# Side-chain replacements in a nanobody against a bacterial four-helix bundle protein

The nanobody covered a largely helical surface of its target, a bacterial four-helix bundle protein. This surface combined a hydrophobic strip of alanine, leucine and isoleucine with polar residues and a basic patch of arginine and lysine. All structures and binding outcomes described here were computed, and none was measured in an experiment.

Target sequence: MENDRKKFKAEFKNKIYRWVLNLLKFIDGLPKDSISRNLGNQLIRSGTSILANYVEAHFSNSRKDFAYYFRTALRSANESKVWLALLRDMGRSKKETINILLKELQEIAAILASSLITIKNRR

Starting nanobody sequence: QLQLVESGGGLVQAGGSLRLSCTASGSAFAMGWFRQGPGKEREFVAVIMSDGSSTYYVDSVKGRFTISRDNAKNTLYLQMNSLKSEDTAVYYCAALSAGDPDYDLYWGKGTRVTVSS

Structure prediction before any mutation:
Amino acid sequence: MENDRKKFKAEFKNKIYRWVLNLLKFIDGLPKDSISRNLGNQLIRSGTSILANYVEAHFSNSRKDFAYYFRTALRSANESKVWLALLRDMGRSKKETINILLKELQEIAAILASSLITIKNRR
Amino acid sequence: QLQLVESGGGLVQAGGSLRLSCTASGSAFAMGWFRQGPGKEREFVAVIMSDGSSTYYVDSVKGRFTISRDNAKNTLYLQMNSLKSEDTAVYYCAALSAGDPDYDLYWGKGTRVTVSS
Repeated sequence: MENDRKKFKAEFKNKIYRWVLNLLKFIDGLPKDSISRNLGNQLIRSGTSILANYVEAHFSNSRKDFAYYFRTALRSANESKVWLALLRDMGRSKKETINILLKELQEIAAILASSLITIKNRR
Repeated sequence: QLQLVESGGGLVQAGGSLRLSCTASGSAFAMGWFRQGPGKEREFVAVIMSDGSSTYYVDSVKGRFTISRDNAKNTLYLQMNSLKSEDTAVYYCAALSAGDPDYDLYWGKGTRVTVSS
């Protein structure tokens, strides 16, 4: 019985979910210029992919698929970092807001990385 | 090929401190510490991302251990304070780098930490 593991999974899923909601609210507030619109669309795809792949990992039937979904979530987190950094450095929104999203995103990435290392070690 | 060399292990009294180091032959996307205690499976201890500040720890070491990295020197550290006998283990440095088509995982040979009462 792994009540602590079940509780951790639920808490981390909720952390990702809240981050995605905050990201979507941030994207809603971006300027309407072509660059902001394009980067915002990329962020919607990459940011929601983190949550989708994390959820899919827990429905997978094999360790190989589990590792695939965690790897994909981690790559999506790294992609999201790039889009957020570009929006920040091009002055498309308040740096404070973007830096909060980036910090939380990197915390999520650290957890995903630790999990991926653990999964790859058991191969 | 990324090579990882740990150092800093040794014998220490309970309540004491040690600092582990791991020098990498190149940069890594994420670096971390794992440990294997007597008769146990290798377990996660701490990880730090390439930004040098995004970290995650196993609950049993939170508040006692601090992971850090110096990217200019490709060196990973683990400051271990308030050591307990259950911290006795071989500590392994791990690194995750971008590879094709998957992330590549590298391990050091480990450094032994023994905590005596």

Residues were numbered sequentially along each chain, without an antibody numbering scheme. Every replacement was made in the binder, and each trial was built on and compared with the best design so far.

## The CDR2 edge and the CDR3 loop

Trial 1 changed Ser54, which lay against target Gln106, to Leu. The replacement was predicted to be strongly deleterious and was dropped. The variant could not be placed reliably on the target, possibly because a larger, nonpolar side chain suited this polar edge poorly.

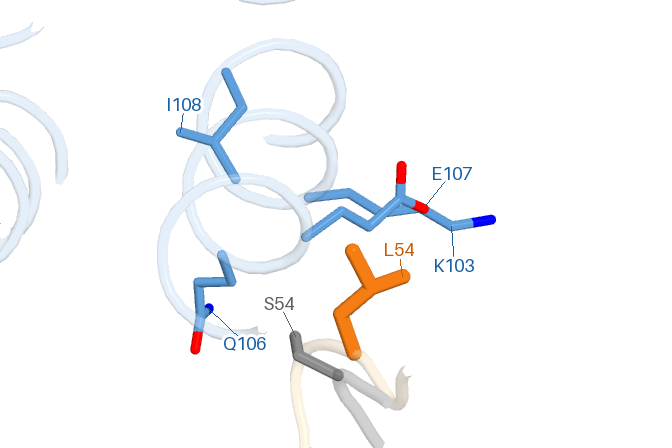
Ser54 to Leu, overlaid on the earlier pose, with the old side chain in gray, the new one in orange and target Lys103, Gln106, Glu107 and Ile108 in blue. Here and below, any dashes link polar atoms that lie close in one sampled model; the text counts only contacts that most of the models share.

Trial 2 combined Tyr56 to Ile with Tyr103 to Ile. Tyr56 had touched target Phe8, Ala110 and Ile111. Tyr103 had rested on target Arg71, Leu74, Arg75 and Leu116, hydrogen bonding to Asn78 and, through its backbone, to Lys120. The pair was computed to be highly unfavorable and was discarded. No dependable complex emerged, perhaps because isoleucine could not cover the surface spanned by one or both rings.

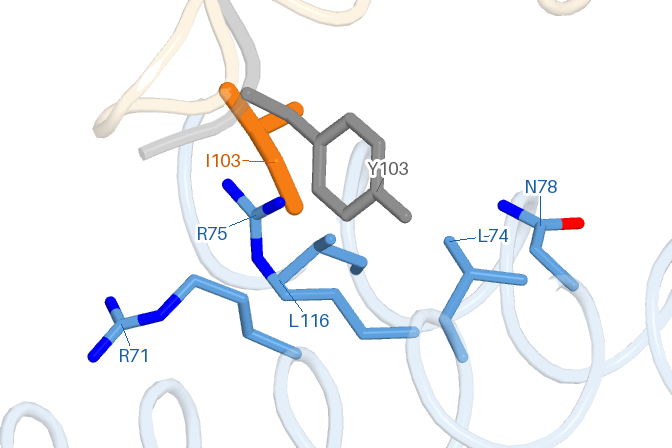
Tyr103 to Ile, overlaid on the earlier pose beside target Arg71, Leu74, Arg75, Asn78 and Leu116.

Trial 3 paired Pro101 to Gly with Leu105 to Phe. The Pro101 backbone had hydrogen bonded to target Arg75, while Leu105 had contacted target Ile117 and Lys120. The variant was predicted to bind far more weakly and was set aside. Its placement was uncertain, leaving no contacts to explain the loss.

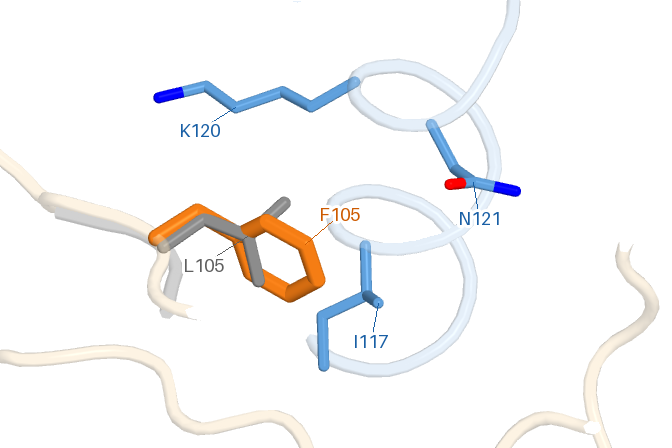
Leu105 to Phe near target Ile117, Lys120 and Asn121.

## The helix bearing target Leu74 and Asn78

In trial 4, Phe29, which sat against target Leu74 and Asn78, was changed to Trp. This was expected to hurt binding, and Phe29 stayed. No well-defined binding mode resulted, and the indole may have been too broad for the site.

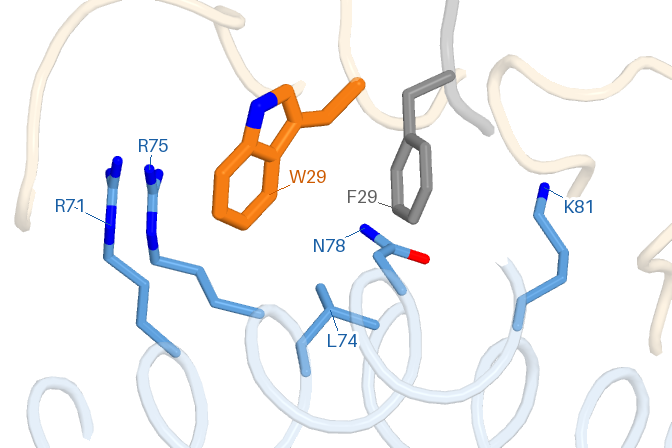
Phe29 to Trp beside target Leu74, Asn78 and Lys81.

Trial 5 made the replacements Phe29 to Tyr and Pro101 to Lys, altering the ring on target Leu74 and Asn78 and the residue whose backbone bonded to target Arg75. The pair was computed to be highly favorable, and both were carried forward. Tyr29 kept the ring contacts and added a hydrogen bond to target Asn78, while the Lys101 backbone bonded to target Arg71. Binder Leu105 also reached target Asn121, and binder Asp51 lost its hydrogen bond to target Gln106. The new hydroxyl, a loop freed from proline, or both could have accounted for the gain.

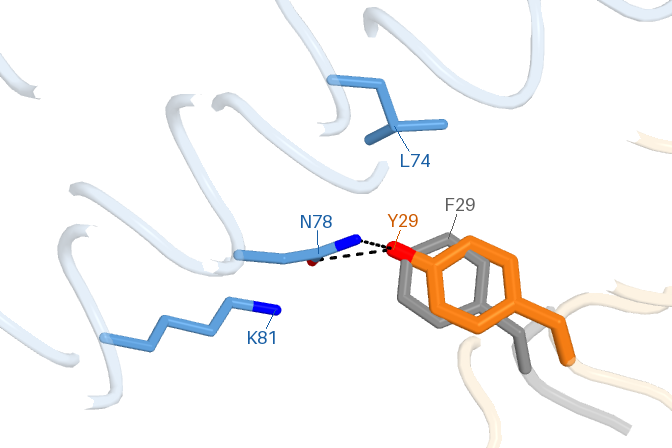
Phe29 to Tyr beside target Leu74, Asn78 and Lys81.

## The hydrophobic strip, polar edge and basic patch

Trial 6 combined Tyr56 to Arg with Asp102 to Glu. Tyr56 had covered target Ala110 and Ile111, and Asp102 had formed salt bridges with target Arg71 and Lys120. The combination was predicted to be very harmful and was rejected. Arg56 retained the tyrosine's neighbors and hydrogen bonded to target Ser114, but Glu102, though still against Arg71, lost the salt bridges. Binder Tyr103 also lost its bond to target Lys120, and binder Leu105 left target Asn121. The longer acid may have misplaced its charge, or arginine may have suited the nonpolar strip poorly.

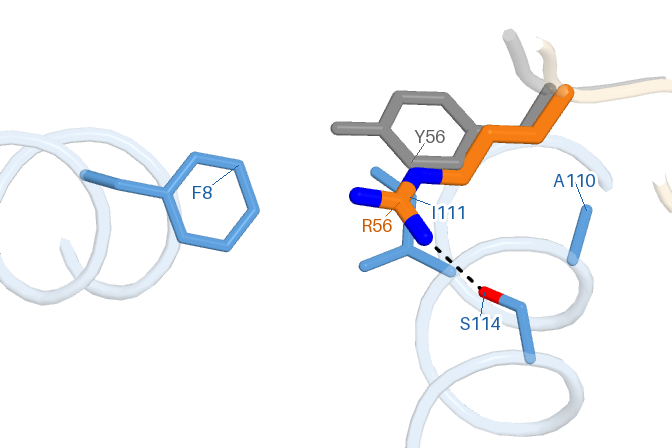
Tyr56 to Arg with target Phe8, Ala110, Ile111 and Ser114.

Trial 7 changed Asp51 to His and Ser54 to His. Ser54 had contacted target Gln106, which Asp51 only grazed. The pair was expected to hurt binding severely and was not kept. The complex was poorly defined, and the imidazole rings may have crowded this short turn.

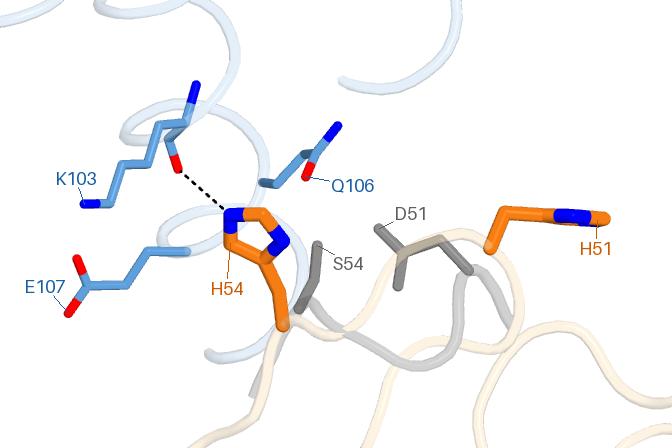
Asp51 to His and Ser54 to His near target Lys103, Gln106 and Glu107.

Trial 8 changed Tyr103 to Gly. The tyrosine had lain on target Arg71, Leu74 and Leu116, with hydrogen bonds to Asn78 and Lys120. The variant was predicted to bind more weakly and was dropped. Gly103 made no persistent contact, binder Lys101 lost its bond to target Arg71, and binder Asp102 lost its salt bridge to target Lys120. The ring probably both filled this site and steadied the surrounding loop.

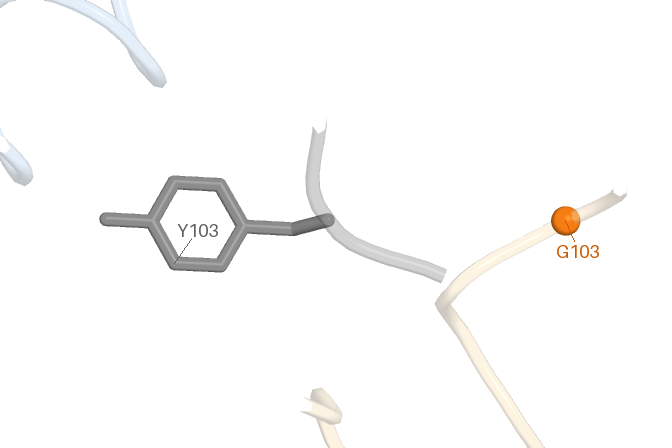
Tyr103 to Gly, with the earlier binder overlaid on the new pose and no target residue near enough to be drawn.

Trial 9 joined Ser54 to Leu, at the contact with target Gln106, with Lys101 to Trp, at the backbone bond to target Arg71. The pair was computed to be strongly unfavorable and was discarded. No reliable binding mode was obtained. Leu54 alone had behaved similarly in trial 1, so the loss could not be assigned to Trp101.

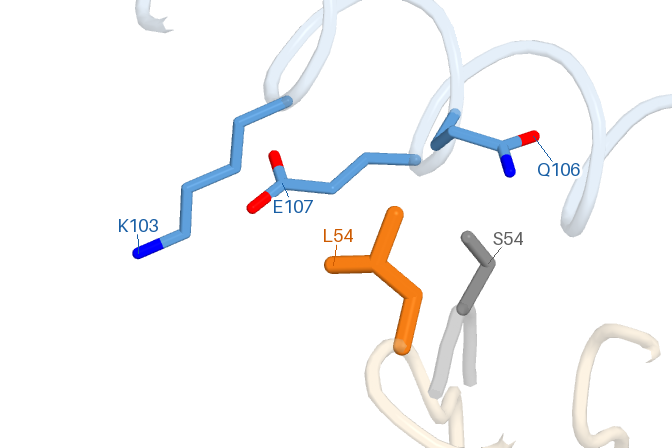
Ser54 to Leu near target Lys103, Gln106 and Glu107.

## CDR3 between target Ile117 and Arg71

Trial 10 introduced Ser53 to Gly and Leu105 to Trp. Ser53 had no lasting partner, whereas Leu105 had nestled against target Ile117, Lys120 and Asn121. The replacements were predicted to be markedly deleterious, and neither was retained. The binder's position became uncertain. Excess bulk at position 105 was a plausible cause, although glycine could also have loosened CDR2.

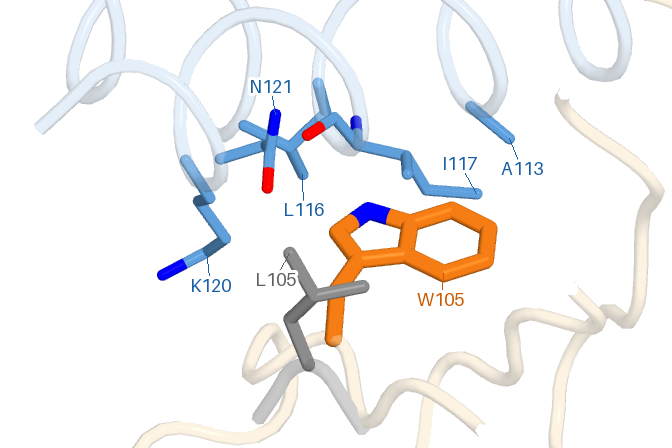
Leu105 to Trp, overlaid on the earlier pose near target Ile117, Lys120 and Asn121.

Trial 11 combined Leu96 to Pro with Asp102 to Glu. Leu96 had touched target Ile117, and Asp102 had paired with target Arg71 and Lys120. The variant was predicted to bind much more weakly and was rejected. It yielded no trustworthy complex. Proline may have distorted the base of CDR3, and Glu102, shared with trial 6, was also suspect.

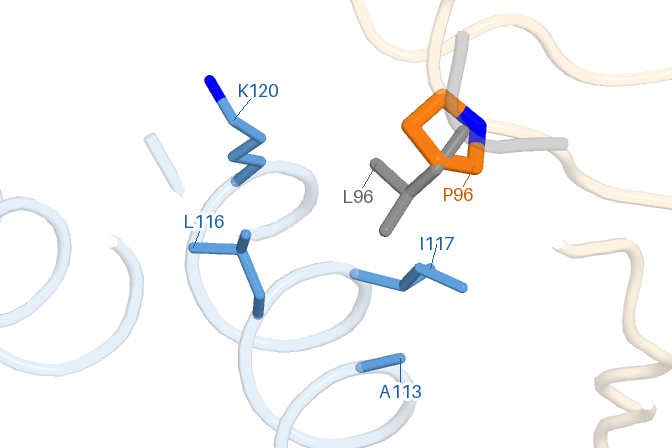
Leu96 to Pro, overlaid on the earlier pose near target Ala113, Leu116, Ile117 and Lys120.

In trial 12, Lys101, whose backbone bonded to target Arg71, was changed to Gly. The replacement was predicted to be neutral, and the best design so far kept lysine. Gly101 made the same bond, suggesting that the lysine side chain contributed little. This also pointed toward Phe105 as the liability in trial 3, although that trial had a different parent design.

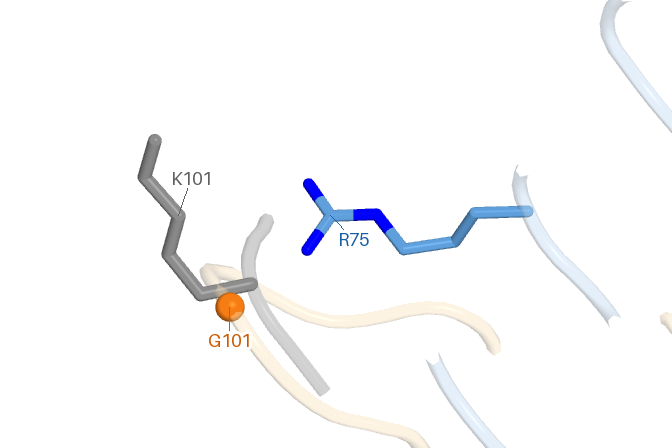
Lys101 to Gly beside target Arg75.

Trial 13 paired Asp51 to Ser with Tyr103 to Leu. Asp51 had only brushed target Gln106, while Tyr103 had engaged target Arg71, Leu74, Asn78, Leu116 and Lys120. The pair was expected to hurt greatly and was dropped. New contacts could not be assigned with confidence, but the result agreed with trials 2 and 8 in suggesting a need for an aromatic ring at position 103.

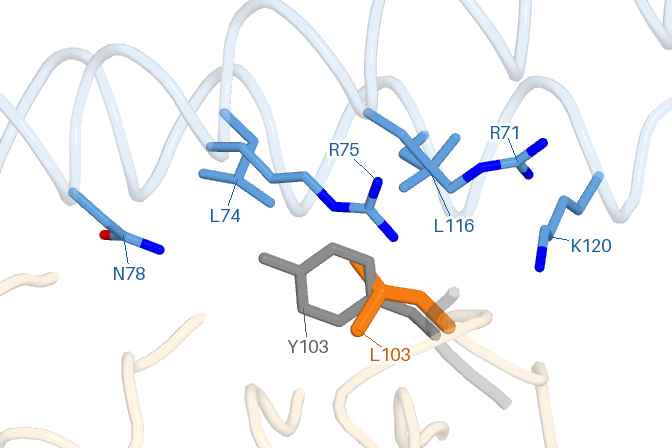
Tyr103 to Leu among target Arg71, Leu74, Asn78, Leu116 and Lys120.

Trial 14 changed Ser54 to Phe and Leu105 to Lys. The serine had met target Gln106, and the leucine target Ile117, Lys120 and Asn121. The variant was computed to be very unfavorable and was set aside. Phe54 touched target Gln106 and Glu107. Lys105 stayed on target Ile117 and hydrogen bonded to the Leu116 backbone, but left Lys120 and Asn121. Binder Met49 and Tyr56 lost target Ala113 and Ala110, respectively, and the binder Lys101 backbone switched from target Arg71 to Arg75. Bulk at the edge or added positive charge near target Lys120 may have shifted the binder on the hydrophobic strip.

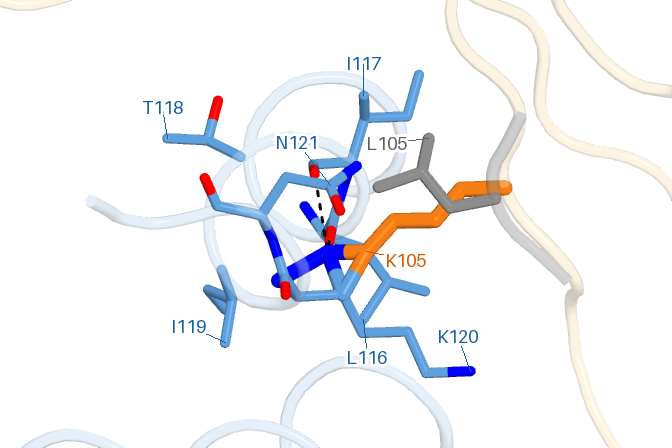
Leu105 to Lys beside target Leu116, Ile117, Lys120 and Asn121.

Trial 15 changed Tyr103 to Trp, exchanging the ring that lay on target Arg71, Leu74 and Leu116 and hydrogen bonded to Asn78. The variant was predicted to bind more tightly and became the best design so far. Trp103 kept that packing and the backbone bond to target Lys120, reached Arg75, and bonded to the Arg71 backbone in place of Asn78. Binder Tyr56 regained target Phe8. Binder Tyr29 and Lys101 lost their hydrogen bonds to the target, and binder Met49 lost target Ala113. The indole's larger face and NH donor apparently outweighed these losses.

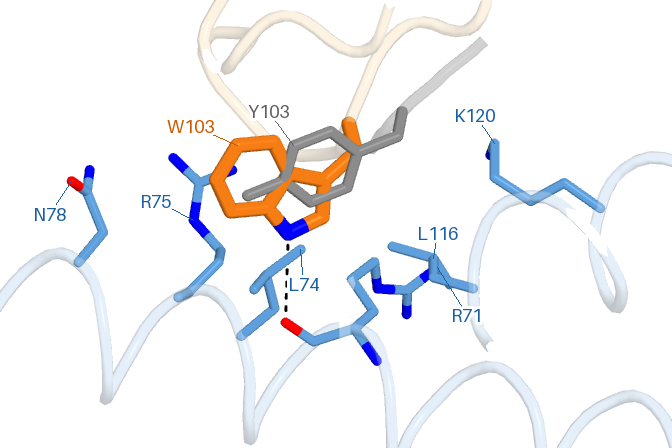
Tyr103 to Trp among target Arg71, Leu74, Arg75, Asn78, Leu116 and Lys120.

## The surfaces around target Ala110 and Arg75

Trial 16 combined Val47 to Tyr with Tyr56 to Lys. Both original residues had contacted target Ala110, and Tyr56 also Phe8 and Ile111. The pair was predicted to be highly harmful and was discarded. No convincing placement was found. Tyrosine may have overfilled the space at position 47, or lysine may have brought an unpartnered charge onto nonpolar surface.

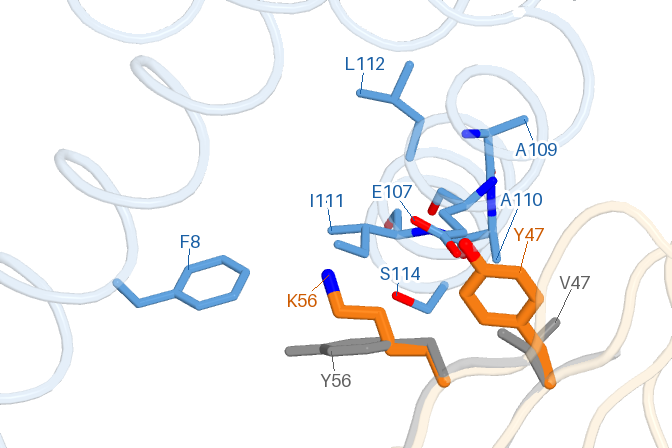
Val47 to Tyr and Tyr56 to Lys, overlaid on the earlier pose near target Phe8, Ala110, Ile111 and Ser114.

Trial 17 introduced Ala98 to Pro and Lys101 to Tyr. Ala98 had made no sustained contact, and Lys101 only skimmed target Arg71 and Arg75. The pair was predicted to be beneficial, and both were kept. Pro98 lightly brushed target Arg75, and Tyr101 remained as peripheral as the lysine, so the contacts did not explain the gain. Proline may have stiffened CDR3 in a suitable shape, but neither replacement was tested alone.

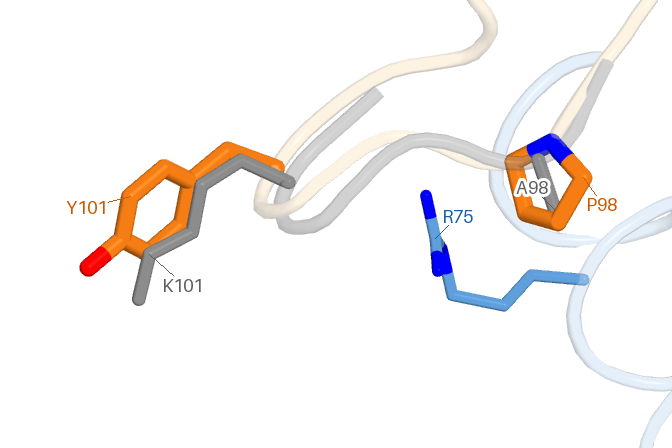
Ala98 to Pro and Lys101 to Tyr beside target Arg75.

## The interface as a whole

The best design overall came from trial 17 and carried Phe29 to Tyr, Ala98 to Pro, Pro101 to Tyr and Tyr103 to Trp. It was predicted to bind far more tightly than the starting design, with a confidently modelled interface.

Final nanobody sequence: QLQLVESGGGLVQAGGSLRLSCTASGSAYAMGWFRQGPGKEREFVAVIMSDGSSTYYVDSVKGRFTISRDNAKNTLYLQMNSLKSEDTAVYYCAALSPGDYDWDLYWGKGTRVTVSS

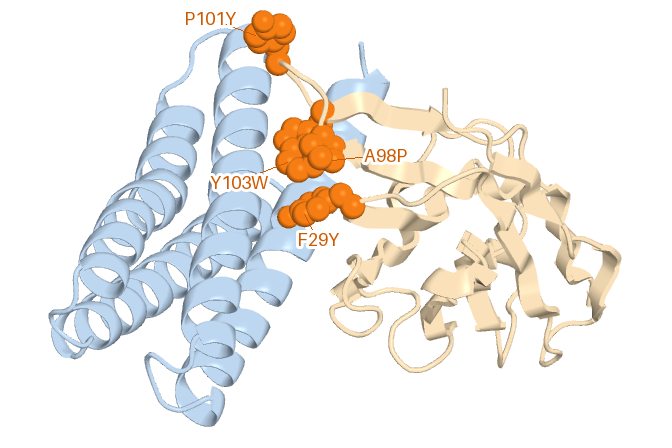
The final complex, with the target in pale blue, the binder in pale orange and side chains differing from the start as orange spheres.

At the target's basic patch, the predictions favored a large aromatic residue at binder position 103, with tryptophan the best of those tried, beside an Asp102 that bridged target Arg71 and Lys120. The binder backbone at Gly99 and Asp102 held target Arg75, while binder position 101 accepted varied side chains. Target Leu74 and Asn78 suited a single ring at binder position 29, which was tyrosine in the best design.

Along the hydrophobic strip, the favored design kept uncharged, largely nonpolar side chains. Binder Val47, Met49 and Tyr56 surrounded target Ala110, binder Phe44 met target Ser114, and binder Phe34, Leu96, Leu105 and Trp107 enclosed target Ile117. A small polar Ser54 faced target Gln106.

Single replacements argued against Trp29, Leu54 and Gly103 in the binder. Less directly, because the replacements came in pairs, the predictions disfavored rings at position 54, positive charge at 56 or 105, added bulk at 47 or 105, proline at 96, glutamate at 102 and aliphatic side chains at 103.